Side-chain replacements in a minibinder against threonine dehydratase

The starting design is an 84-residue minibinder that lays two helices across the strands and neighbouring loops of a threonine dehydratase from Bacillaceae. All structures and effects on binding described here are computed rather than measured.

Target sequence: MEYTLQSIDSAIPCEVTIDDDNGRYMLRNADTSGEVFNSASELTQWVQQHWNEQQFVNPEEFRQLVHHLQEFIEQKKRLT

Starting design: SSEEERERRKDQTVLLFGMAVRYYRRLKELVREAREAGDVASARKLEAELAALKARIEEEERAAKEEFRDPEVDRKLDRLRAKL

Folding the sequences together gives this model.
Amino acid sequence: MEYTLQSIDSAIPCEVTIDDDNGRYMLRNADTSGEVFNSASELTQWVQQHWNEQQFVNPEEFRQLVHHLQEFIEQKKRLT
Amino acid sequence: SSEEERERRKDQTVLLFGMAVRYYRRLKELVREAREAGDVASARKLEAELAALKARIEEEERAAKEEFRDPEVDRKLDRLRAKL
């Protein structure tokens, strides 16, 4: 799953990629920096620690992103 | 295995690099559009973002080539860099 969030202060969006089948857990910040992770849980924790809904043009999209990430993680726990 | 983890890191690094190249190309179009519209303030801001992204791309390329020392990674990065 992929998400793109428009930032207030940059033309460059924040982008999140979760591809569990290929082990891809990565993001790019609006300052162009990139981060890679070993799991969806690590990525979600990082996002909650470093991103703020107020930095985005639409804060509701950020809240939806966090909700979808948490649901994805919880669903994976139940299947294992 | 640590070999599988290293291969995943190579894959993720190449994909992240590709994302940066896509953003660079998009920013180039936004600069052109701002200049055509006569919007000097926007063009200046976008040009600064473009320069910062170019520096990031060059740093990531150097770092990845040093970290992995893998000709296949080098070829993938070179192919992406050519799209700038």
């Amino acid at each position: 799953m992929e998400y793109t969030l428009q930032s207030i202060d940059s033309a460059i969006p924040c982008e999140v990629t979760i591809d569990d089948d290929n082990g891809r857990y990565m993001l790019r910040n609006a300052d162009t920096s990139g981060e890679v992770f070993n799991s969806a849980s690590e990525l979600t924790q990082w996002v909650q620690q470093h991103w703020n809904e107020q930095q985005f043009v639409n804060p509701e999209e950020f809240r939806q992103l966090v909700h979808h990430l948490q649901e994805f993680i919880e669903q994976k726990k139940r299947l294992t | 295995s640590s070999e599988e983890e290293r291969e995943r890191r190579k894959d993720q690094t190449v994909l992240l690099f590709g994302m940066a190249v896509r953003y660079y190309r998009r920013l180039k179009e936004l600069v052109r559009e701002a200049r055509e519209a006569g919007d000097v303030a926007s063009a200046r801001k976008l040009e600064a973002e473009l320069a910062a992204l170019k520096a990031r791309i060059e740093e990531e390329e150097r770092a990845a080539k040093e970290e992995f020392r893998d000709p296949e990674v080098d070829r993938k990065l070179d192919r992406l860099r050519a799209k700038l």

On the binder's first helix, D11 and R22 form salt bridges with target R24 and E15, respectively. Between them, binder Q12, L15, L16 and M19 cover the strand surface around target M26, R28 and V36, while binder Y23 and L27 reach target I12. On the second helix, K45 and E49 hydrogen-bond to the target loop from D9 to A11, L53 and R56 meet target T32, and E60 pairs with target R28. Each mutant is made from, and compared with, the best design so far.

1. Replacing L with H at position 15 improves predicted binding. The leucine, on the first helix, rests against target R24 and M26. Histidine keeps both contacts and adds a hydrogen bond to R24, probably because its ring offers a polar nitrogen as well as a flat surface for packing. H15 is carried forward.

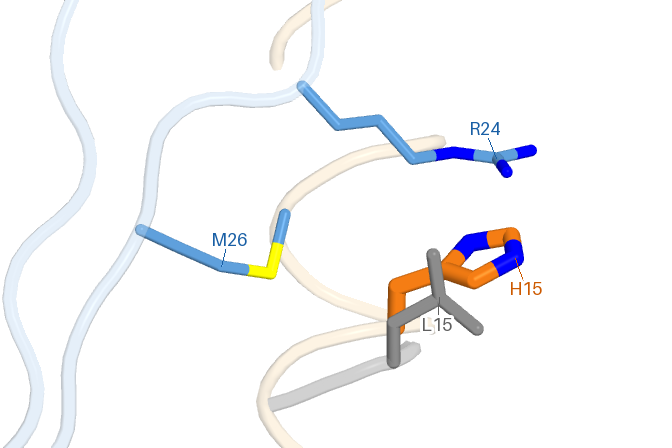
L to H at position 15 beside target R24 and M26, with the old side chain in gray, the new one in orange and target residues in blue. Each close-up shows one of several predicted models, with close polar atoms joined by dashes; the discussion ignores those that don't recur across predictions.

2. With R to K at position 56, predicted affinity falls sharply. The second-helix arginine hydrogen-bonds to target T32 and lies against T32 and S33, which lysine only grazes. Binder K45 and E49 also lose hydrogen bonds to target D9 and S10, although binder Q12 gains one to the target G23 backbone. Positive charge alone seems insufficient, and R56 stays.

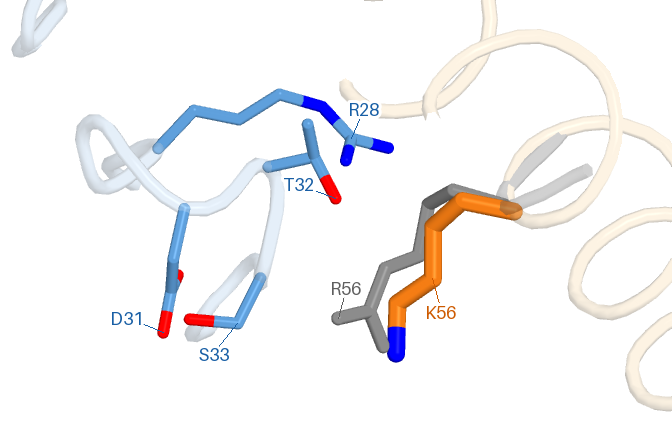
R to K at position 56, with target R28, D31, T32 and S33.

3. V to I at position 31 leaves predicted binding essentially unchanged. Neither side chain makes lasting contact with the target from this first-helix site. Binder K45 loses its bond to target D9, and binder E49 its packing against target S10, at no evident cost. Valine is retained.

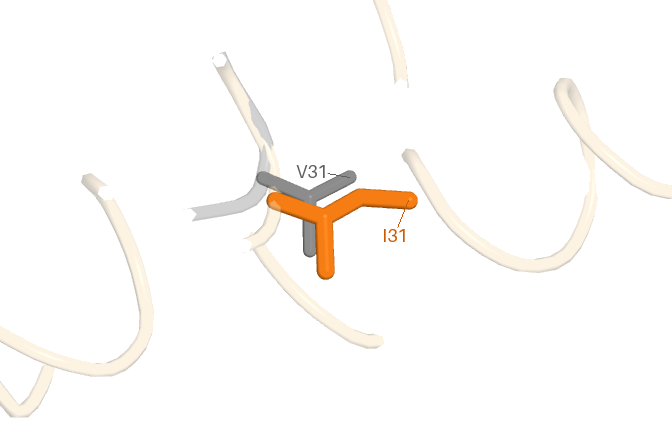
V to I at position 31, with no target residue near enough to be drawn.

4. After F to N at position 17, predicted affinity is about the same. Both residues merely brush target R28 from the first helix, which may explain why a small amide can stand in for a large aromatic ring. The replacement is not kept.

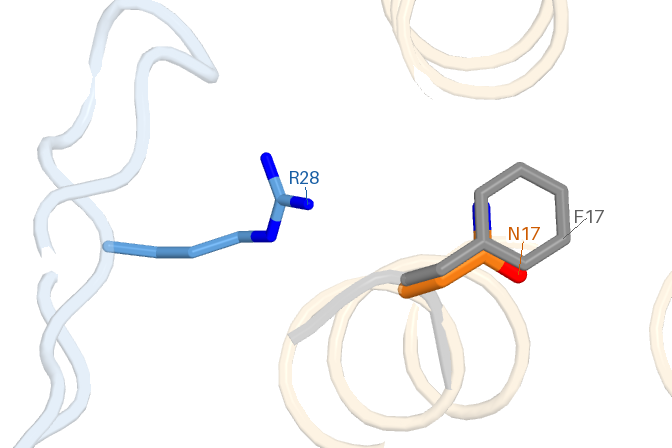
F to N at position 17, near target R28.

5. Combining R to E at position 8 with R to Y at position 56 greatly reduces predicted binding. Binder R8 only skims target G23 and N38, whereas R56 is hydrogen-bonded to target T32. The mutant cannot be placed reliably on the target, so its contacts are unknown. Losing R56 is a plausible cause given mutant 2, but the effects are not separated, and both replacements are dropped.

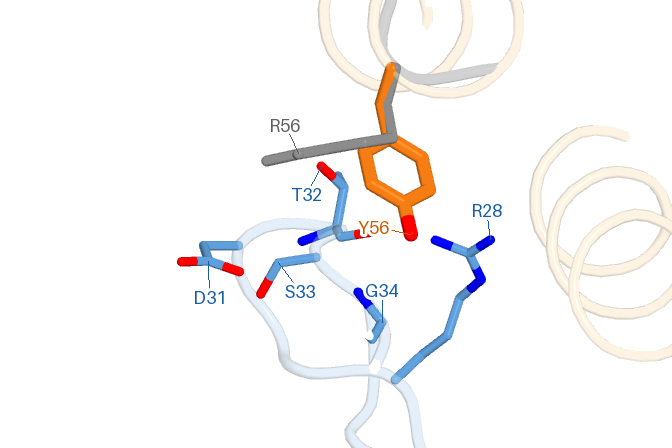
R to Y at position 56, laid onto the earlier design's pose near target R28, T32 and S33.

6. Q to F at position 12 reduces predicted binding. This first-helix glutamine hydrogen-bonds to the backbone of target Y25 while touching M26 and V36. Phenylalanine spreads over target G23, R24, M26 and V36 but cannot make that bond, and binder K45 loses its bond to target D9. The wider packing apparently fails to compensate, so Q12 remains.

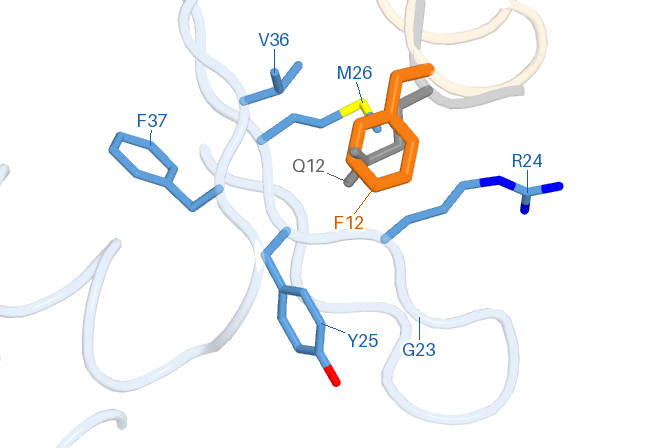
Q to F at position 12, among target G23, R24, Y25, M26 and V36.

7. When F to D at position 17 accompanies E to H at position 60, predicted affinity falls steeply. No dependable binding arrangement emerges. Binder F17 is peripheral, but E60 forms a salt bridge with target R28 that a mostly neutral histidine would struggle to replace. The new aspartate may also contribute, and neither replacement is retained.

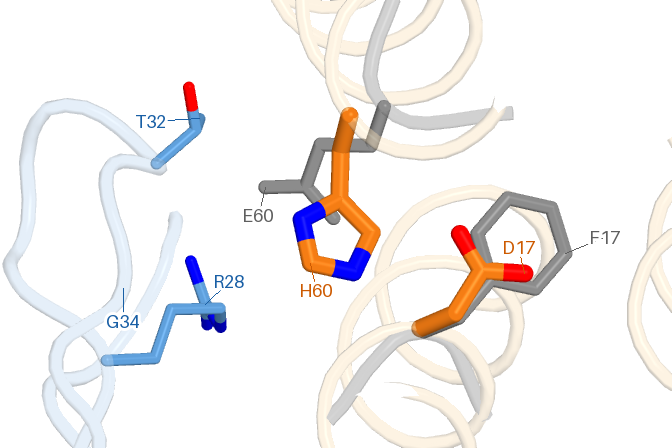
E to H at position 60 and F to D at position 17, with target R28, T32 and G34.

8. On its own, E to D at position 60 greatly reduces predicted binding. Aspartate preserves the negative charge, yet the binder's position on the target becomes uncertain. Being one methylene shorter, it probably cannot reach from the second helix to target R28 with suitable salt-bridge geometry. E60 is kept.

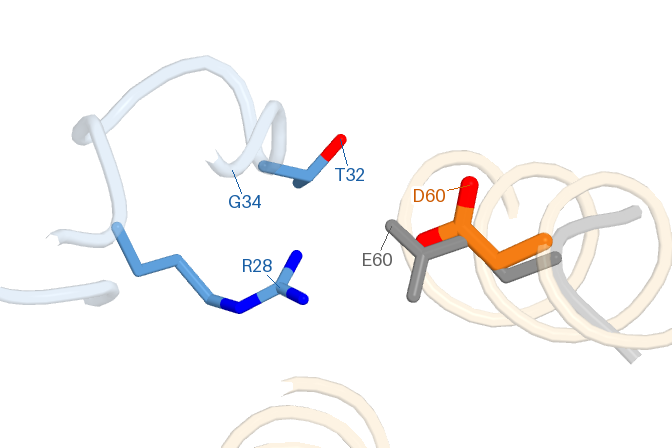
E to D at position 60, with target R28, T32 and G34.

9. D to P at position 11 brings a large fall in predicted affinity. The aspartate's salt bridge with target R24 gives way to a glancing contact, and binder H15 no longer packs against that arginine. Proline removes the charge and, lacking a backbone amide hydrogen, may also disturb the first helix here. D11 stays.

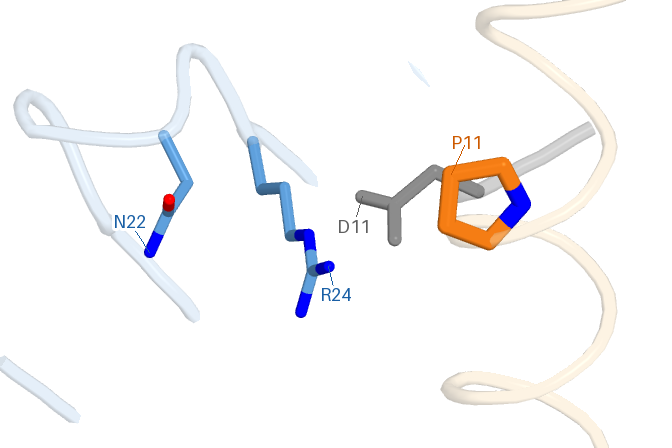
D to P at position 11, beside target N22 and R24.

10. With E to R at position 49, predicted binding is reduced. The second-helix glutamate fits against the target loop from S10 to I12, hydrogen-bonding to S10 and the A11 backbone. Arginine still touches S10 and I12 but bonds instead to the target D9 backbone, which binder K45 releases. Binder R56 gains a bond to the target D31 backbone. The loop seems to prefer a hydrogen-bond acceptor at position 49, and glutamate is retained.

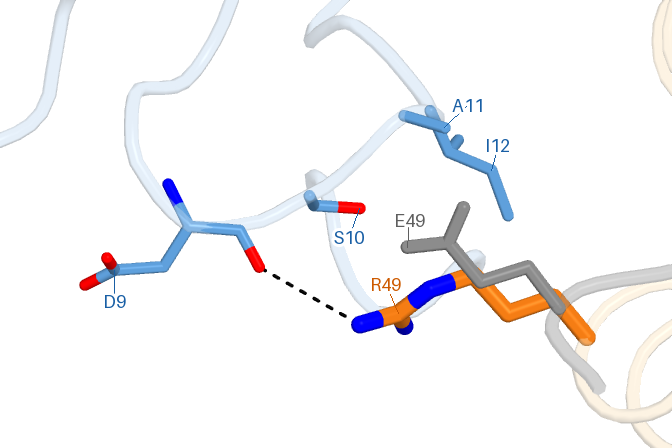
E to R at position 49, along target D9, S10, A11 and I12.

11. Exchanging M for K at position 19 strongly reduces predicted binding. From the first helix, methionine nestles among target E15, M26 and R28, whereas the lysine mutant has no trustworthy placement. Burying a positive charge beside M26 and R28 is likely to be costly, even with E15 nearby. The mutant is set aside.

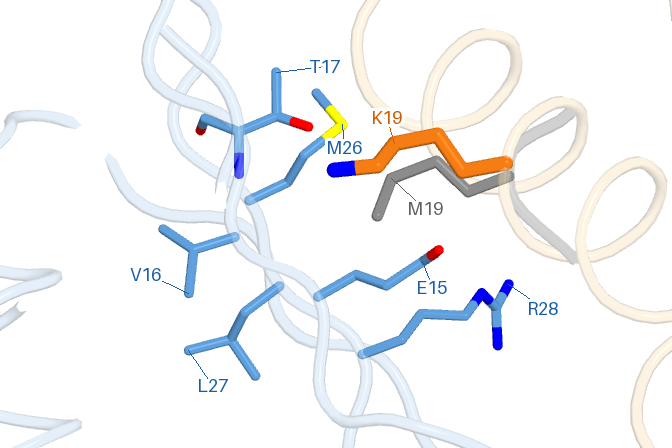
M to K at position 19, laid onto the earlier design's pose near target E15, M26 and R28.

12. For L to Y at position 16 together with E to R at position 49, predicted affinity falls a long way. Binder L16 ordinarily sits against target M26, R28, G34 and V36, and E49 holds the loop at target S10, but the new contacts cannot be assigned. Since R49 alone is less damaging, the bulky tyrosine plausibly adds crowding over the strands. Neither replacement is kept.

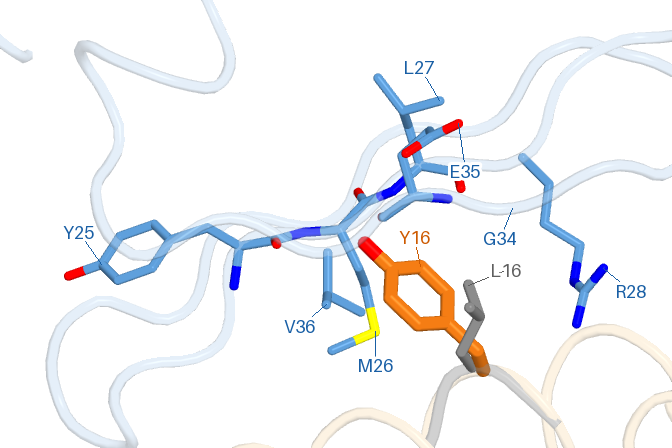
L to Y at position 16, laid onto the earlier design's pose near target M26, R28, G34 and V36.

13. Y to R at position 23, paired with R to H at position 56, greatly reduces predicted binding. The tyrosine lies against target I12 and P13 and bonds to the A11 backbone, while binder R56 engages target T32 and S33. With both helices altered and no reliable model of the complex, the loss cannot be assigned to either replacement. Both are discarded.

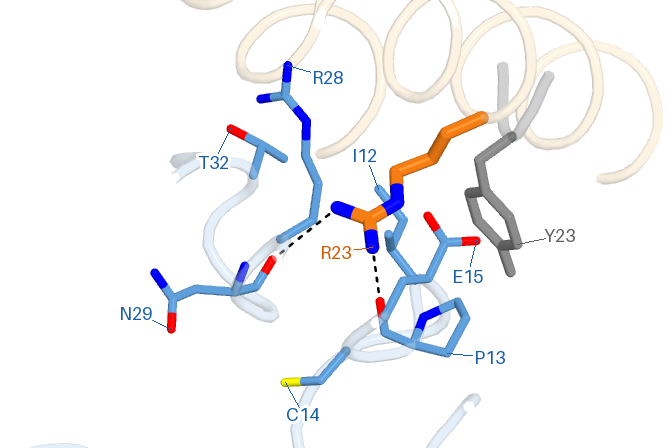
Y to R at position 23, near target I12, P13, E15 and R28.

14. With R to K at position 22 and K to G at position 54, predicted affinity rises. In the H15 design, binder R22 makes only marginal contact with target E15, whereas lysine forms a salt bridge with it. Position 54, on the second helix, has no persistent target contact before or after, and binder K45 loses its bond to target D9. The salt bridge is a reasonable explanation, but no mutant isolates it. Both replacements join H15 in the best design so far.

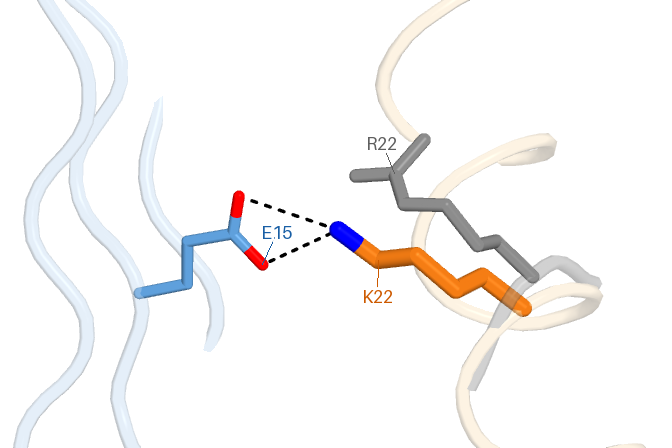
R to K at position 22, beside target E15.

15. M to Y at position 19 sharply reduces predicted binding. Tyrosine keeps contact with target E15 and M26 and hydrogen-bonds to target E2, but gives up methionine's packing against R28. Binder Q12 also loses touch with target M26. Taken with the lysine mutant, this suggests that the site prefers a flexible, nonpolar chain. M19 remains.

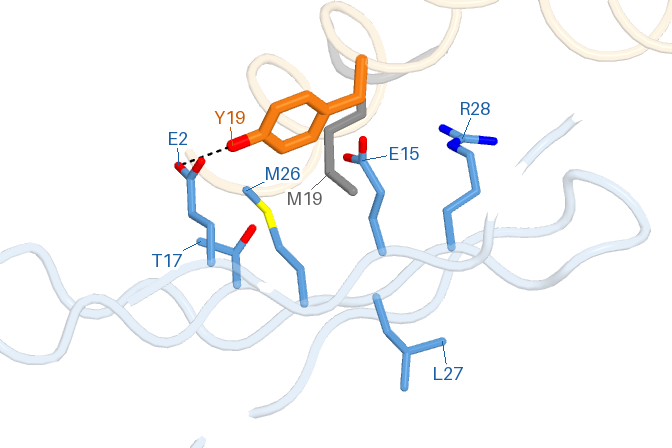
M to Y at position 19, with target E2, E15, M26 and R28.

16. Y to P at position 23 greatly improves predicted binding. Proline preserves the packing against target P13 and E15 that tyrosine makes in the best design so far, though not its hydrogen bond to E15. Binder M19 now also reaches target V16, T17 and L27, while binder Q12 loses its bond to target Y25 and binder K22 its salt bridge. The compact ring, or a bend it introduces, may let the first helix settle closer to the strands. P23 is carried forward.

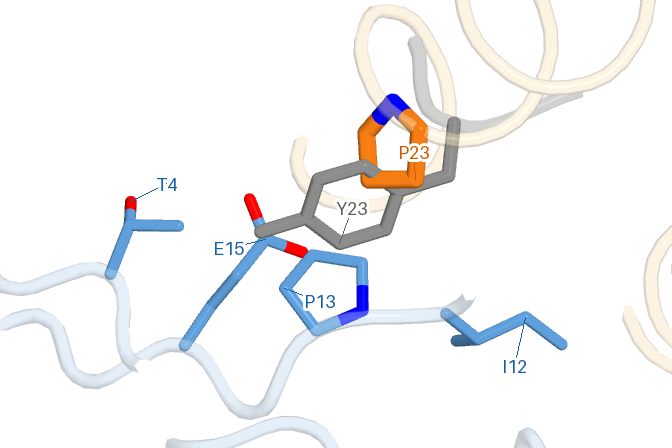
Y to P at position 23, with target T4, I12, P13 and E15.

17. When P to A at position 23 is combined with R to Q at position 56, predicted affinity falls. Alanine lacks proline's contacts with target P13 and E15, and binder M19 withdraws from target V16 and T17. Glutamine still touches target T32 but loses the hydrogen bond and the contact with S33. Either replacement could be responsible, and neither is adopted.

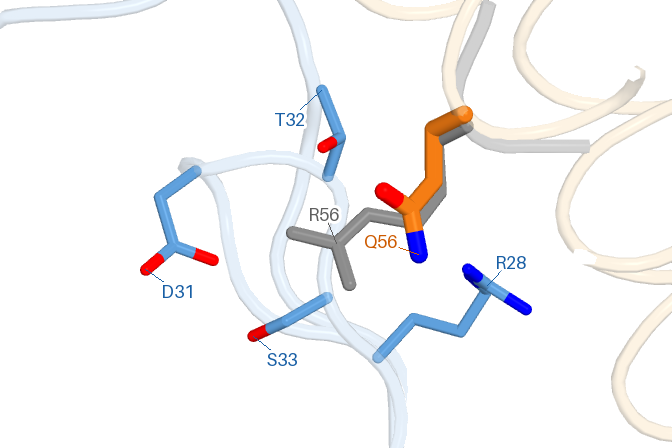
R to Q at position 56, with target R28, D31, T32 and S33.

The best design overall is mutant 16, which differs from the start by H15, K22, P23 and G54. Its predicted binding is greatly improved over the starting design, and its interface is modelled with confidence.

Final design: SSEEERERRKDQTVHLFGMAVKPYRRLKELVREAREAGDVASARKLEAELAALGARIEEEERAAKEEFRDPEVDRKLDRLRAKL

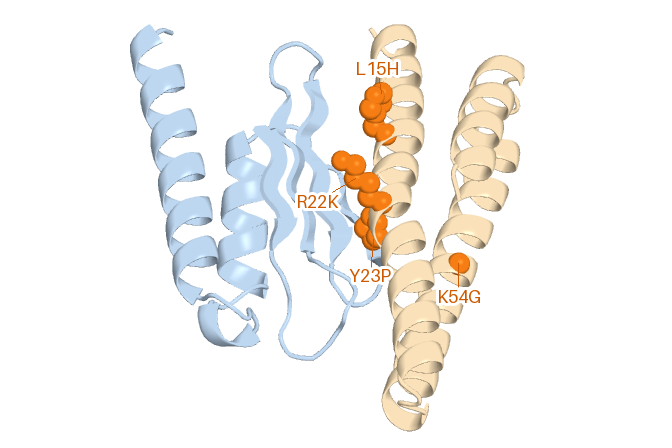
The final complex, with the target in pale blue, the binder in pale orange and side chains that differ from the start as orange spheres.

Against this target, the predictions favor a first helix with a close-fitting, nonpolar centre: L16 and M19 over the strands around target M26 and R28, and a compact P23 against target P13 and E15. Polar residues complete this face, with acidic D11 and hydrogen-bonding H15 at target R24, and glutamine preferred to phenylalanine at position 12. K22 and G54 are supported only as a pair, and the K22 salt bridge is absent from the final complex. On the second helix, the predictions favor E49 as an acceptor for the loop at target S10, R56 for target T32 and S33, and the full length of E60 for target R28.

They disfavor lysine or tyrosine at binder position 19, proline at 11, charge reversal at 49 and, less certainly, a large ring at 16. Even replacements that conserve charge are poorly tolerated at 56 and 60, where reach and hydrogen-bond geometry appear to matter. Binder positions 17 and 31, at the edge of the interface or outside it, accept the single replacements tried with little predicted effect.